User: A phenylalanine on one of the target's helices sits amid the site, with binder side chains gathered around it. The target is a DUF1285 domain-containing protein from Pseudomonadota, and the binder is a 65-residue minibinder.

Target: MMNDQDTHAGGAAGSGKAAAHDRAFKELRQPTPQEFDIRIAADGSWYHEGGLIGRPALVKLFSTVLRREADGSYWLVTPVERGRIEVEDAPFIITALAVSGAGEAQQLTFRTNVDDEVHLGPGNPLAMRMPSQGGEDLRPYIMVRDGLEALVARPVFYELAEMSQPGPDGLLGVWSGGAFFALEGEDR

Starting binder: QLTIKDALKMGEKLAEEFVKSFLGDDDDDDDEEDKKILRFAISFFAKAFALALLKMEEEEEKKKQ

A model of the two together, with the target as the first chain:
């Protein structure tokens, strides 16, 4: 991709200082989008050019610059370049659960495969949905940040199911962060 | 004057030097897939680092006004 050199000028509007600043800034501005041969498999493993990325520190580092665009596509982004990557289902996996408090004060805290903590609640909700690559069963996903979800691994889901109870609408689920999260779909 | 193209070129040179210095080159026992991802990662992040350095130089010039 030799889109070389074609950093285009922006619009003409603005005050004299704003216009001059804007023109200078455009020469340092937005990187040309690329595609990287990187894939996050449905099990959370990362691959580069078909080879497993076997260093957890690298996976964690790349995860810090992972972004999801409004159209649902995934990118690794820095101020100087960005490249689209492939994500088979969700970019993160929930690998552990910790419980604190009880009743309405219960807080469920999850840990991802990239060593982030996520507090289940209205800001980081859990939803049952079909995996992106298809399947027969709804699976539990937690919103980590900005459209980036984590699939709850089966052992952790079994832990959630064991502590579940009927909620306000009769579905089984769990309380966390002052909210109830169903662990089953409404329609069967 | 200073452009994203300049930052990319500086970052590529920095990445090249990091690879020579930190990864070595004697491939004696090694996982070429591991070296490929390390080279990619070093290059990817070194380019961002180069831009940060250029911006720091611009801020220093502004302080001298």
């Amino acid at each position: 991709m030799m889109n070389d050199q074609d950093t285009h000028a922006g619009g003409a509007a603005g005050s004299g200082k704003a216009a001059a600043h804007d023109r200078a800034f455009k020469e340092l501005r937005q990187p040309t989008p690329q595609e990287f041969d990187i894939r996050i498999a449905a099990d959370g493993s990362w691959y580069h050019e078909g080879g497993l990325i076997g260093r957890p520190a690298l996976v964690k580092l790349f995860s810090t610059v992972l972004r999801r665009e409004a159209d649902g596509s995934y990118w690794l982004v820095t101020p100087v370049e960005r490249g689209r990557i492939e994500v088979e289902d969700a970019p993160f996996i929930i690998t552990a659960l910790a419980v604190s408090g009880a009743g309405e004060a219960q807080q469920l805290t999850f840990r991802t495969n990239v060593d982030d903590e996520v507090h289940l609640g209205p800001g980081n909700p859990l939803a049952m949905r079909m995996p992106s690559q298809g399947g027969e069963d709804l699976r539990p996903y937690i919103m980590v940040r900005d459209g980036l979800e984590a699939l709850v691994a089966r052992p952790v889901f079994y832990e959630l199911a064991e502590m579940s109870q009927p909620g306000p609408d009769g579905l089984l689920g769990v309380w966390s962060g002052g909210a109830f999260f169903a662990l089953e779909g409404e329609d069967r | 004057q200073l452009t994203i193209k300049d930052a990319l070129k500086m970052g590529e040179k920095l990445a090249e030097e990091f690879v020579k210095s930190f990864l070595g080159d004697d491939d004696d026992d090694d996982d070429e897939e591991d070296k490929k991802i390390l080279r990619f990662a070093i290059s990817f992040f070194a380019k961002a680092f180069a831009l940060a350095l250029l911006k720091m130089e611009e801020e220093e010039e502004k302080k001298k006004q």

How should I read the outcomes?

Reply: Every structure is modelled, and every statement about binding is a prediction from that model, not a measurement. Each round edits the running best binder and is compared with it.

User: What do Leu2→Ile, Ile4→Lys and Lys47→Gln do?

Reply: They are predicted to be strongly deleterious, and no reliable pose emerges. Binder Ile4 normally rests against target Leu28 and Arg29, while Lys47 pairs with target Glu81. Placing a positive charge near arginine or removing that salt bridge could each hurt. The starting design stays.

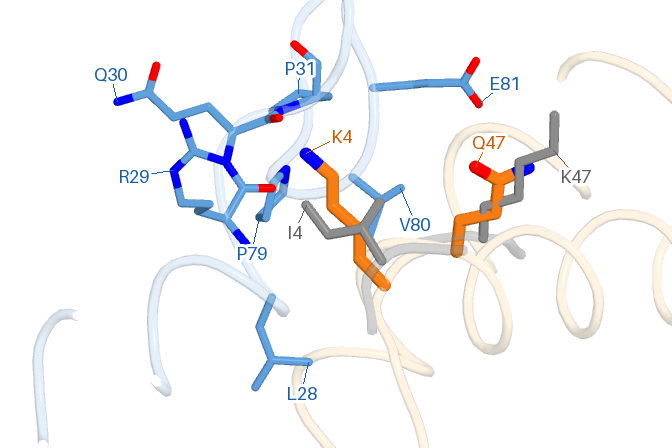
Ile4→Lys and Lys47→Gln on the earlier pose near target Leu28, Arg29 and Glu81, with old side chains gray, new ones orange and target residues blue. In every panel, a dashed line is a polar contact in that particular model; the text counts only contacts that most of the models share.

User: What about Ile4→Leu, Ile37→Ser and Leu51→Tyr?

Reply: The set is predicted to be neutral and is not kept. Leu4 holds target Leu28 but loses Arg29. The smaller Ser37 keeps target His48 and Ile53 but leaves Leu58 and Phe62, while Tyr51 adds target Leu28. Gains and losses may cancel.

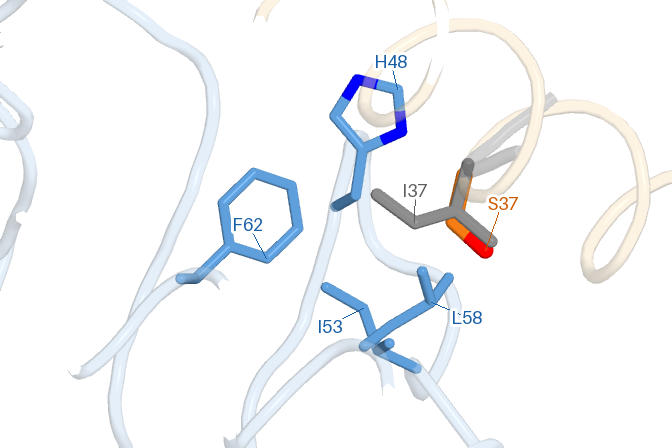
Ile37→Ser beside target His48, Ile53, Leu58 and Phe62.

User: And Asp34→Gln, Ile37→Val and Phe40→Glu?

Reply: Computed binding goes down sharply, with no trustworthy pose, so the starting design remains. Gln34 cannot reproduce the salt bridge to target Arg55, and valine shortens position 37. Phe40 normally nestles among target Phe36, Ile38, His48 and Phe62, a largely nonpolar pocket where a charge is probably costly.

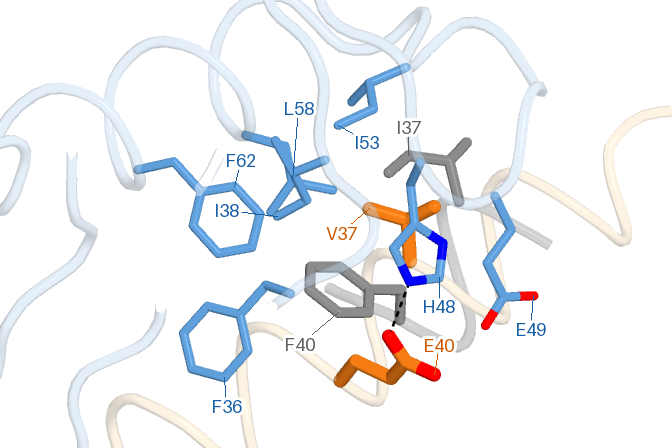
Ile37→Val and Phe40→Glu among target Phe36, Ile38, His48 and Phe62.

User: How do Ile4→Leu, Glu57→Asp and Glu61→Gln fare?

Reply: Predicted affinity increases, making this the running best. Leu4 trades target Arg29 for Ala24 and keeps Leu28; binder positions 57 and 61 make no lasting contact. The pose shifts, bringing binder Phe18 and Phe22 onto target Leu61, and binder Leu51 onto target Phe25. That nonpolar packing may explain the gain, though no single edit can be credited.

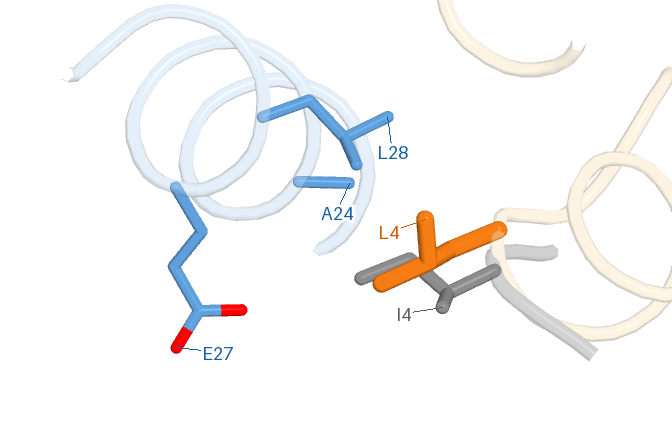
Ile4→Leu near target Ala24 and Leu28, with the old binder laid onto the new pose.

User: What follows from Asp30→Thr and Glu58→Gln?

Reply: They are predicted to destabilize the complex and are dropped. Position 30 stays clear of the target, and Gln58 loses the glutamate's contact with target Phe25. The pose moves again, taking binder Phe18 and Phe22 off target Leu61, which may account for the decline.

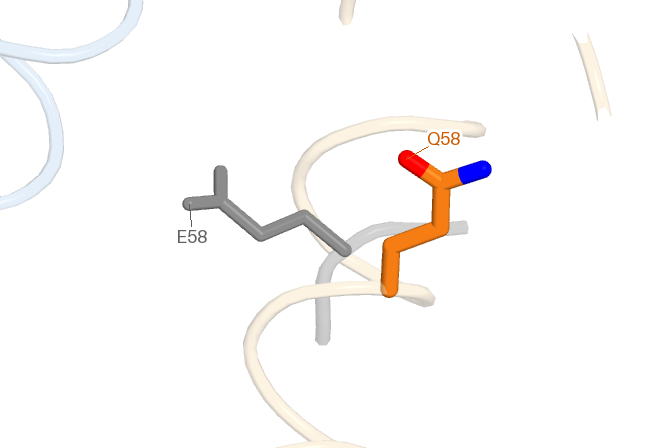
Glu58→Gln, with the old binder laid onto the new pose and no target residue close enough to draw.

User: What happens with Asp31→Ser and Glu33→Thr?

Reply: These loop edits are predicted to be harmless, but are not adopted. Position 31 has no persistent contact either way. Thr33 settles against target Gly51, which the glutamate only grazes, apparently too small a change to matter.

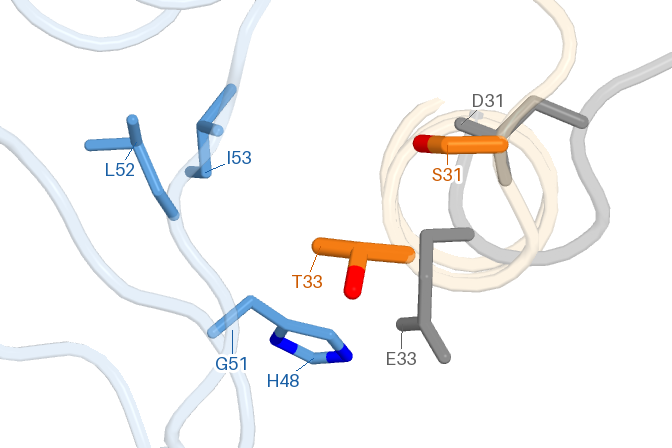
Glu33→Thr and Asp31→Ser near target His48 and Gly51.

User: And Asp27→Trp, Leu51→Tyr and Lys55→Leu?

Reply: Computed binding goes up, and all three carry forward. Tyr51 keeps leucine's contacts with target Phe25, Leu28, Arg29 and Val80, adds Pro79, and hydrogen-bonds to Arg29. Leu55 lies on target Phe25, as lysine does. Trp27 loses a backbone hydrogen bond to target Arg55, but binder Asp26 gains one. Tyrosine's broad ring plausibly helps, although its earlier appearance came in a neutral set.

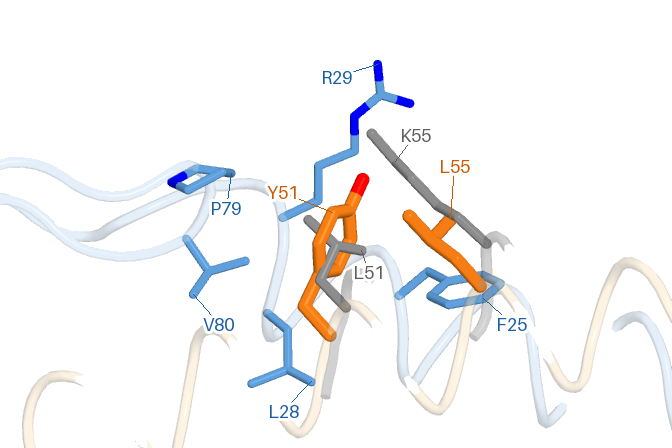
Leu51→Tyr and Lys55→Leu beside target Phe25, Leu28, Arg29, Pro79 and Val80.

User: What about pairing Glu33→Thr with Ile37→Ser?

Reply: The pair is predicted to be beneficial and becomes the running best. Ser37 gives up target Leu58 and Phe62 but hydrogen-bonds to His48, and Thr33's backbone bonds to target Arg55. Binder Asp26 also bonds to target Ala57's backbone, and binder Val19 meets target Leu61. Both edits appeared earlier in neutral sets, so the benefit seems to depend on context.

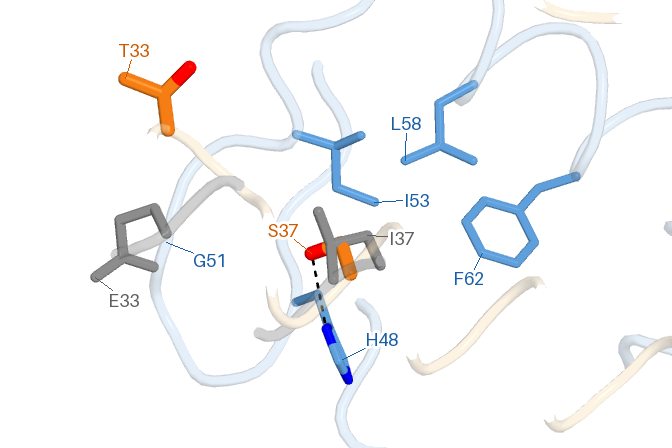
Ile37→Ser and Glu33→Thr near target His48, Gly51 and Ile53.

User: How about Asp29→Glu, Leu55→Lys and Glu58→Gln?

Reply: Predicted affinity holds about steady, and the running best stands. Position 29 remains out of contact, and Gln58 picks up target His21. Lys55 still leans on target Phe25, suggesting that its hydrocarbon stem can substitute for leucine.

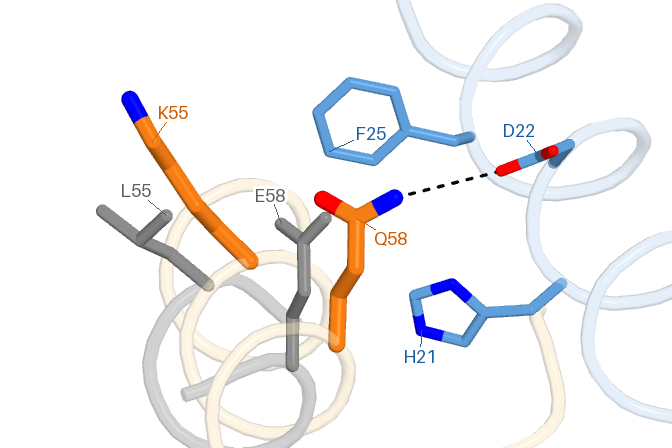
Glu58→Gln and Leu55→Lys beside target His21 and Phe25.

User: What do Leu2→Ile, Phe45→Ser and Leu55→Phe bring?

Reply: They are predicted to be very harmful and are discarded. Ile2 loses a faint touch on target His21, and Phe55 retains target Phe25. Ser45 abandons target Leu61 and Val65, so uncovering that hydrophobic patch is the likeliest cause.

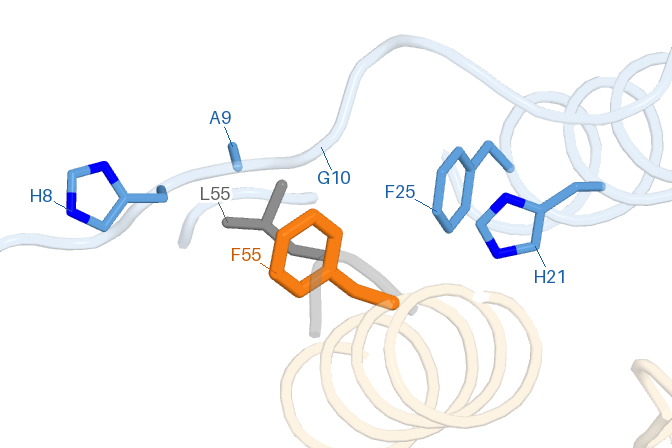
Leu55→Phe near target His21 and Phe25.

User: And Trp27→Phe, Leu38→Ile and Phe40→Ala?

Reply: Predicted affinity decreases steeply, so none is kept. Positions 27 and 38 only skim the target, before and after. Ala40 merely brushes target His48 and leaves Phe36, Ile38 and Phe62, probably because a methyl group cannot fill the pocket.

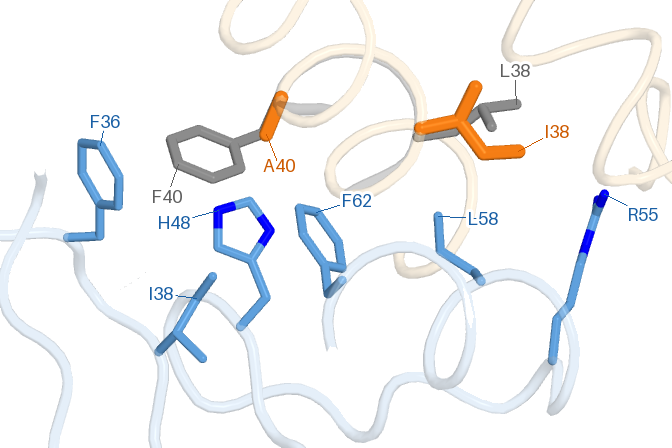
Phe40→Ala and Leu38→Ile near target Phe36, Ile38, His48, Leu58 and Phe62.

User: What about Gln1→Asn, Ser37→Tyr and Phe40→Trp?

Reply: These are predicted to destabilize the complex greatly and are set aside. Position 1 still grazes target Lys17, and Trp40 keeps the same pocket partners. Tyr37 reaches target Arg55 and Leu58, swapping the hydrogen bond to His48 for one to Gly54's backbone. Binder Val19 and Asp26 lose target Leu61 and Ala57, respectively. Two larger rings may crowd the site, but the contacts don't explain so large a drop.

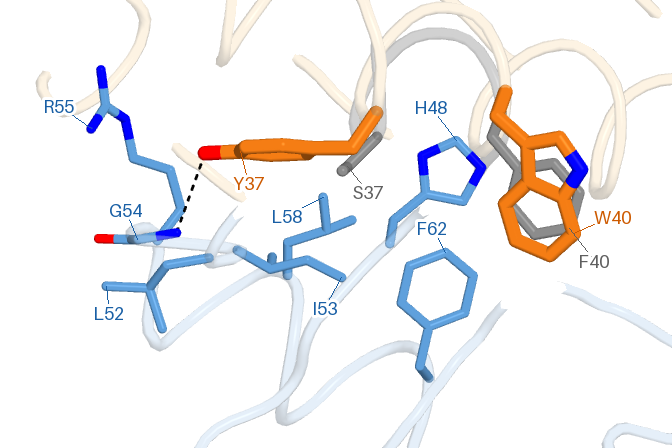
Ser37→Tyr and Phe40→Trp beside target His48, Gly54, Arg55 and Phe62.

User: How do Phe22→Met, Trp27→Glu and Thr33→Ser compare?

Reply: Computed binding goes down markedly, leaving the running best in place. Met22 loses the ring's packing against target Lys60 and Leu61, while position 27 still skims target Arg55. Ser33 bonds to target Leu52's backbone instead of Arg55, and binder Asp34 loses its bond to Arg55's backbone. Both weaker packing and a rearranged loop could contribute.

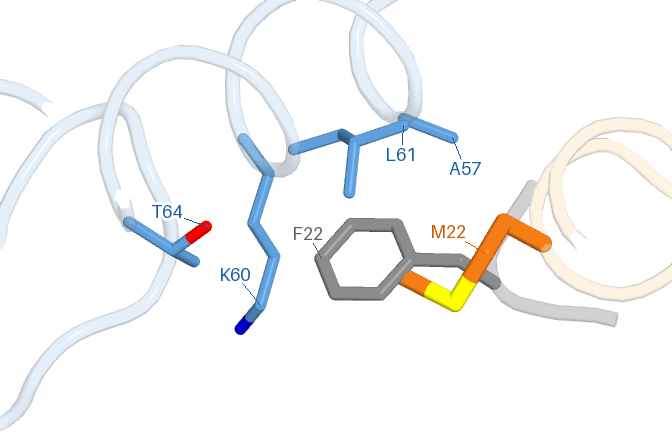
Phe22→Met near target Ala57, Lys60 and Leu61.

User: And Asp31→Gln, Phe40→Ser and Glu58→Ile?

Reply: The trio is predicted to be deleterious and is not retained. Gln31 loses a backbone hydrogen bond to target Arg55, and Ser40 keeps only a light touch on target His48. Ile58 gains target His21 and Phe25, apparently not enough to offset the vacated pocket.

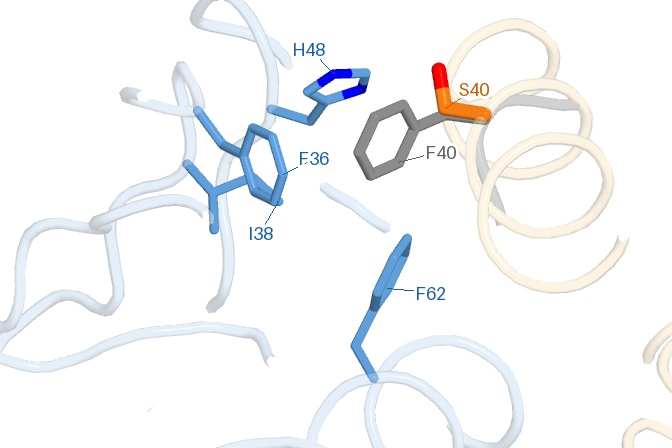
Phe40→Ser beside target Phe36, Ile38, His48 and Phe62.

User: What comes of Ala41→Leu and Lys47→Arg?

Reply: They are predicted to be neutral, so the running best is unchanged. Leu41 keeps target Phe62 and adds Leu61, though binder Asp26 loses target Ala57. Arg47 preserves the salt bridge to target Glu81, suggesting that either positive side chain serves.

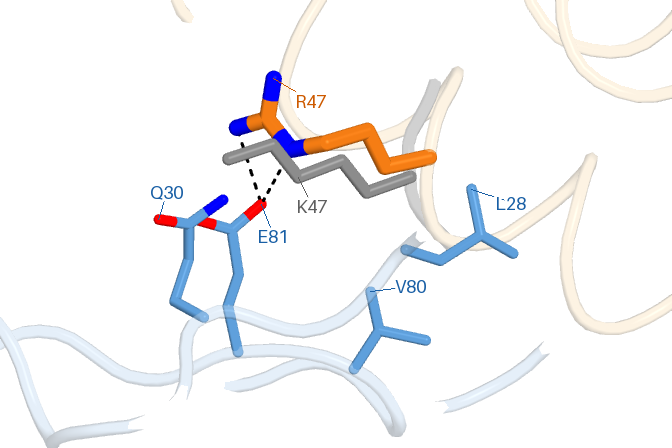
Lys47→Arg near target Val80 and Glu81.

User: What about Val19→Ala and Leu38→Val?

Reply: Predicted affinity decreases, and neither is kept. Val38, like leucine, only brushes target Arg55 and Leu58. Ala19 no longer reaches target Leu61, a plausible cause, and binder Asp26 again leaves target Ala57.

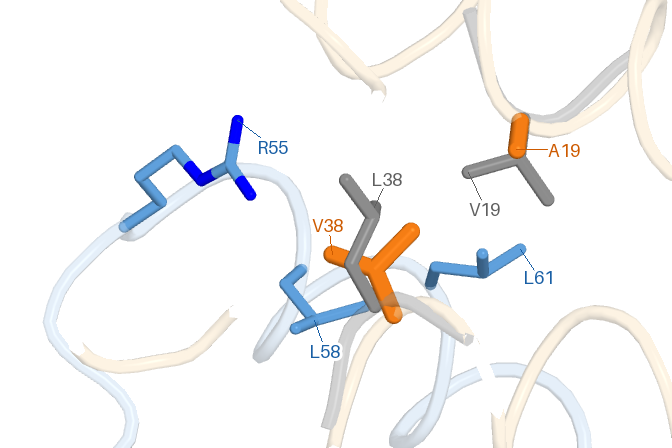
Leu38→Val and Val19→Ala near target Arg55, Leu58 and Leu61.

User: Which design is best overall?

Reply: The one from round eight, with a confidently modelled interface and predicted binding far above the start. It carries Ile4→Leu, Asp27→Trp, Glu33→Thr, Ile37→Ser, Leu51→Tyr, Lys55→Leu, Glu57→Asp and Glu61→Gln.

Final binder: QLTLKDALKMGEKLAEEFVKSFLGDDWDDDDETDKKSLRFAISFFAKAFAYALLLMDEEEQKKKQ

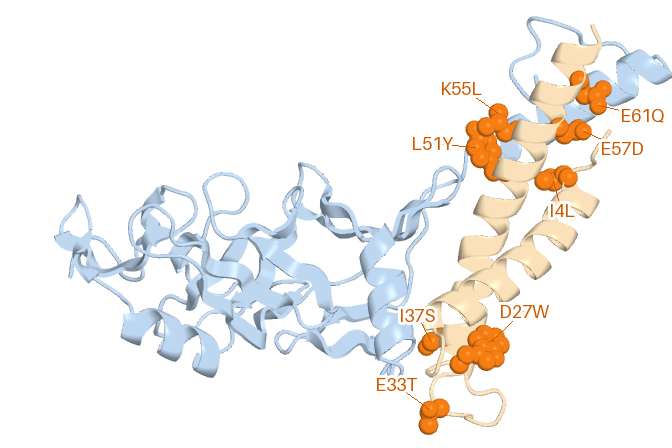
The final complex, target pale blue and binder pale orange, with side chains that differ from the start as orange spheres.

User: So what does this target want from a binder?

Reply: The predictions favor a hydrophobic core with polar edges, though edits always came in groups, so individual roles are inferred. Binder Phe40 fills the pocket of target Phe36, Ile38, His48 and Phe62, with binder Phe44 packed alongside. Binder Phe18, Val19, Phe22 and Phe45 cover target Leu61, while binder Leu4 and Tyr51 meet target Leu28, and Tyr51 also reaches target Phe25.

At the edges, they favor a small hydrogen-bonding residue at binder position 37 for target His48, and a loop that holds target Arg55 through backbone bonds and Asp34's charge. Positive side chains at binder positions 36 and 47 complement target Glu49 and Glu81. Binder position 55 accepts leucine or lysine.

The predictions argue against replacing binder Phe40, especially with something small or charged, trimming binder positions 19 or 45, giving up the ring at 22, or enlarging 37 and 40 together.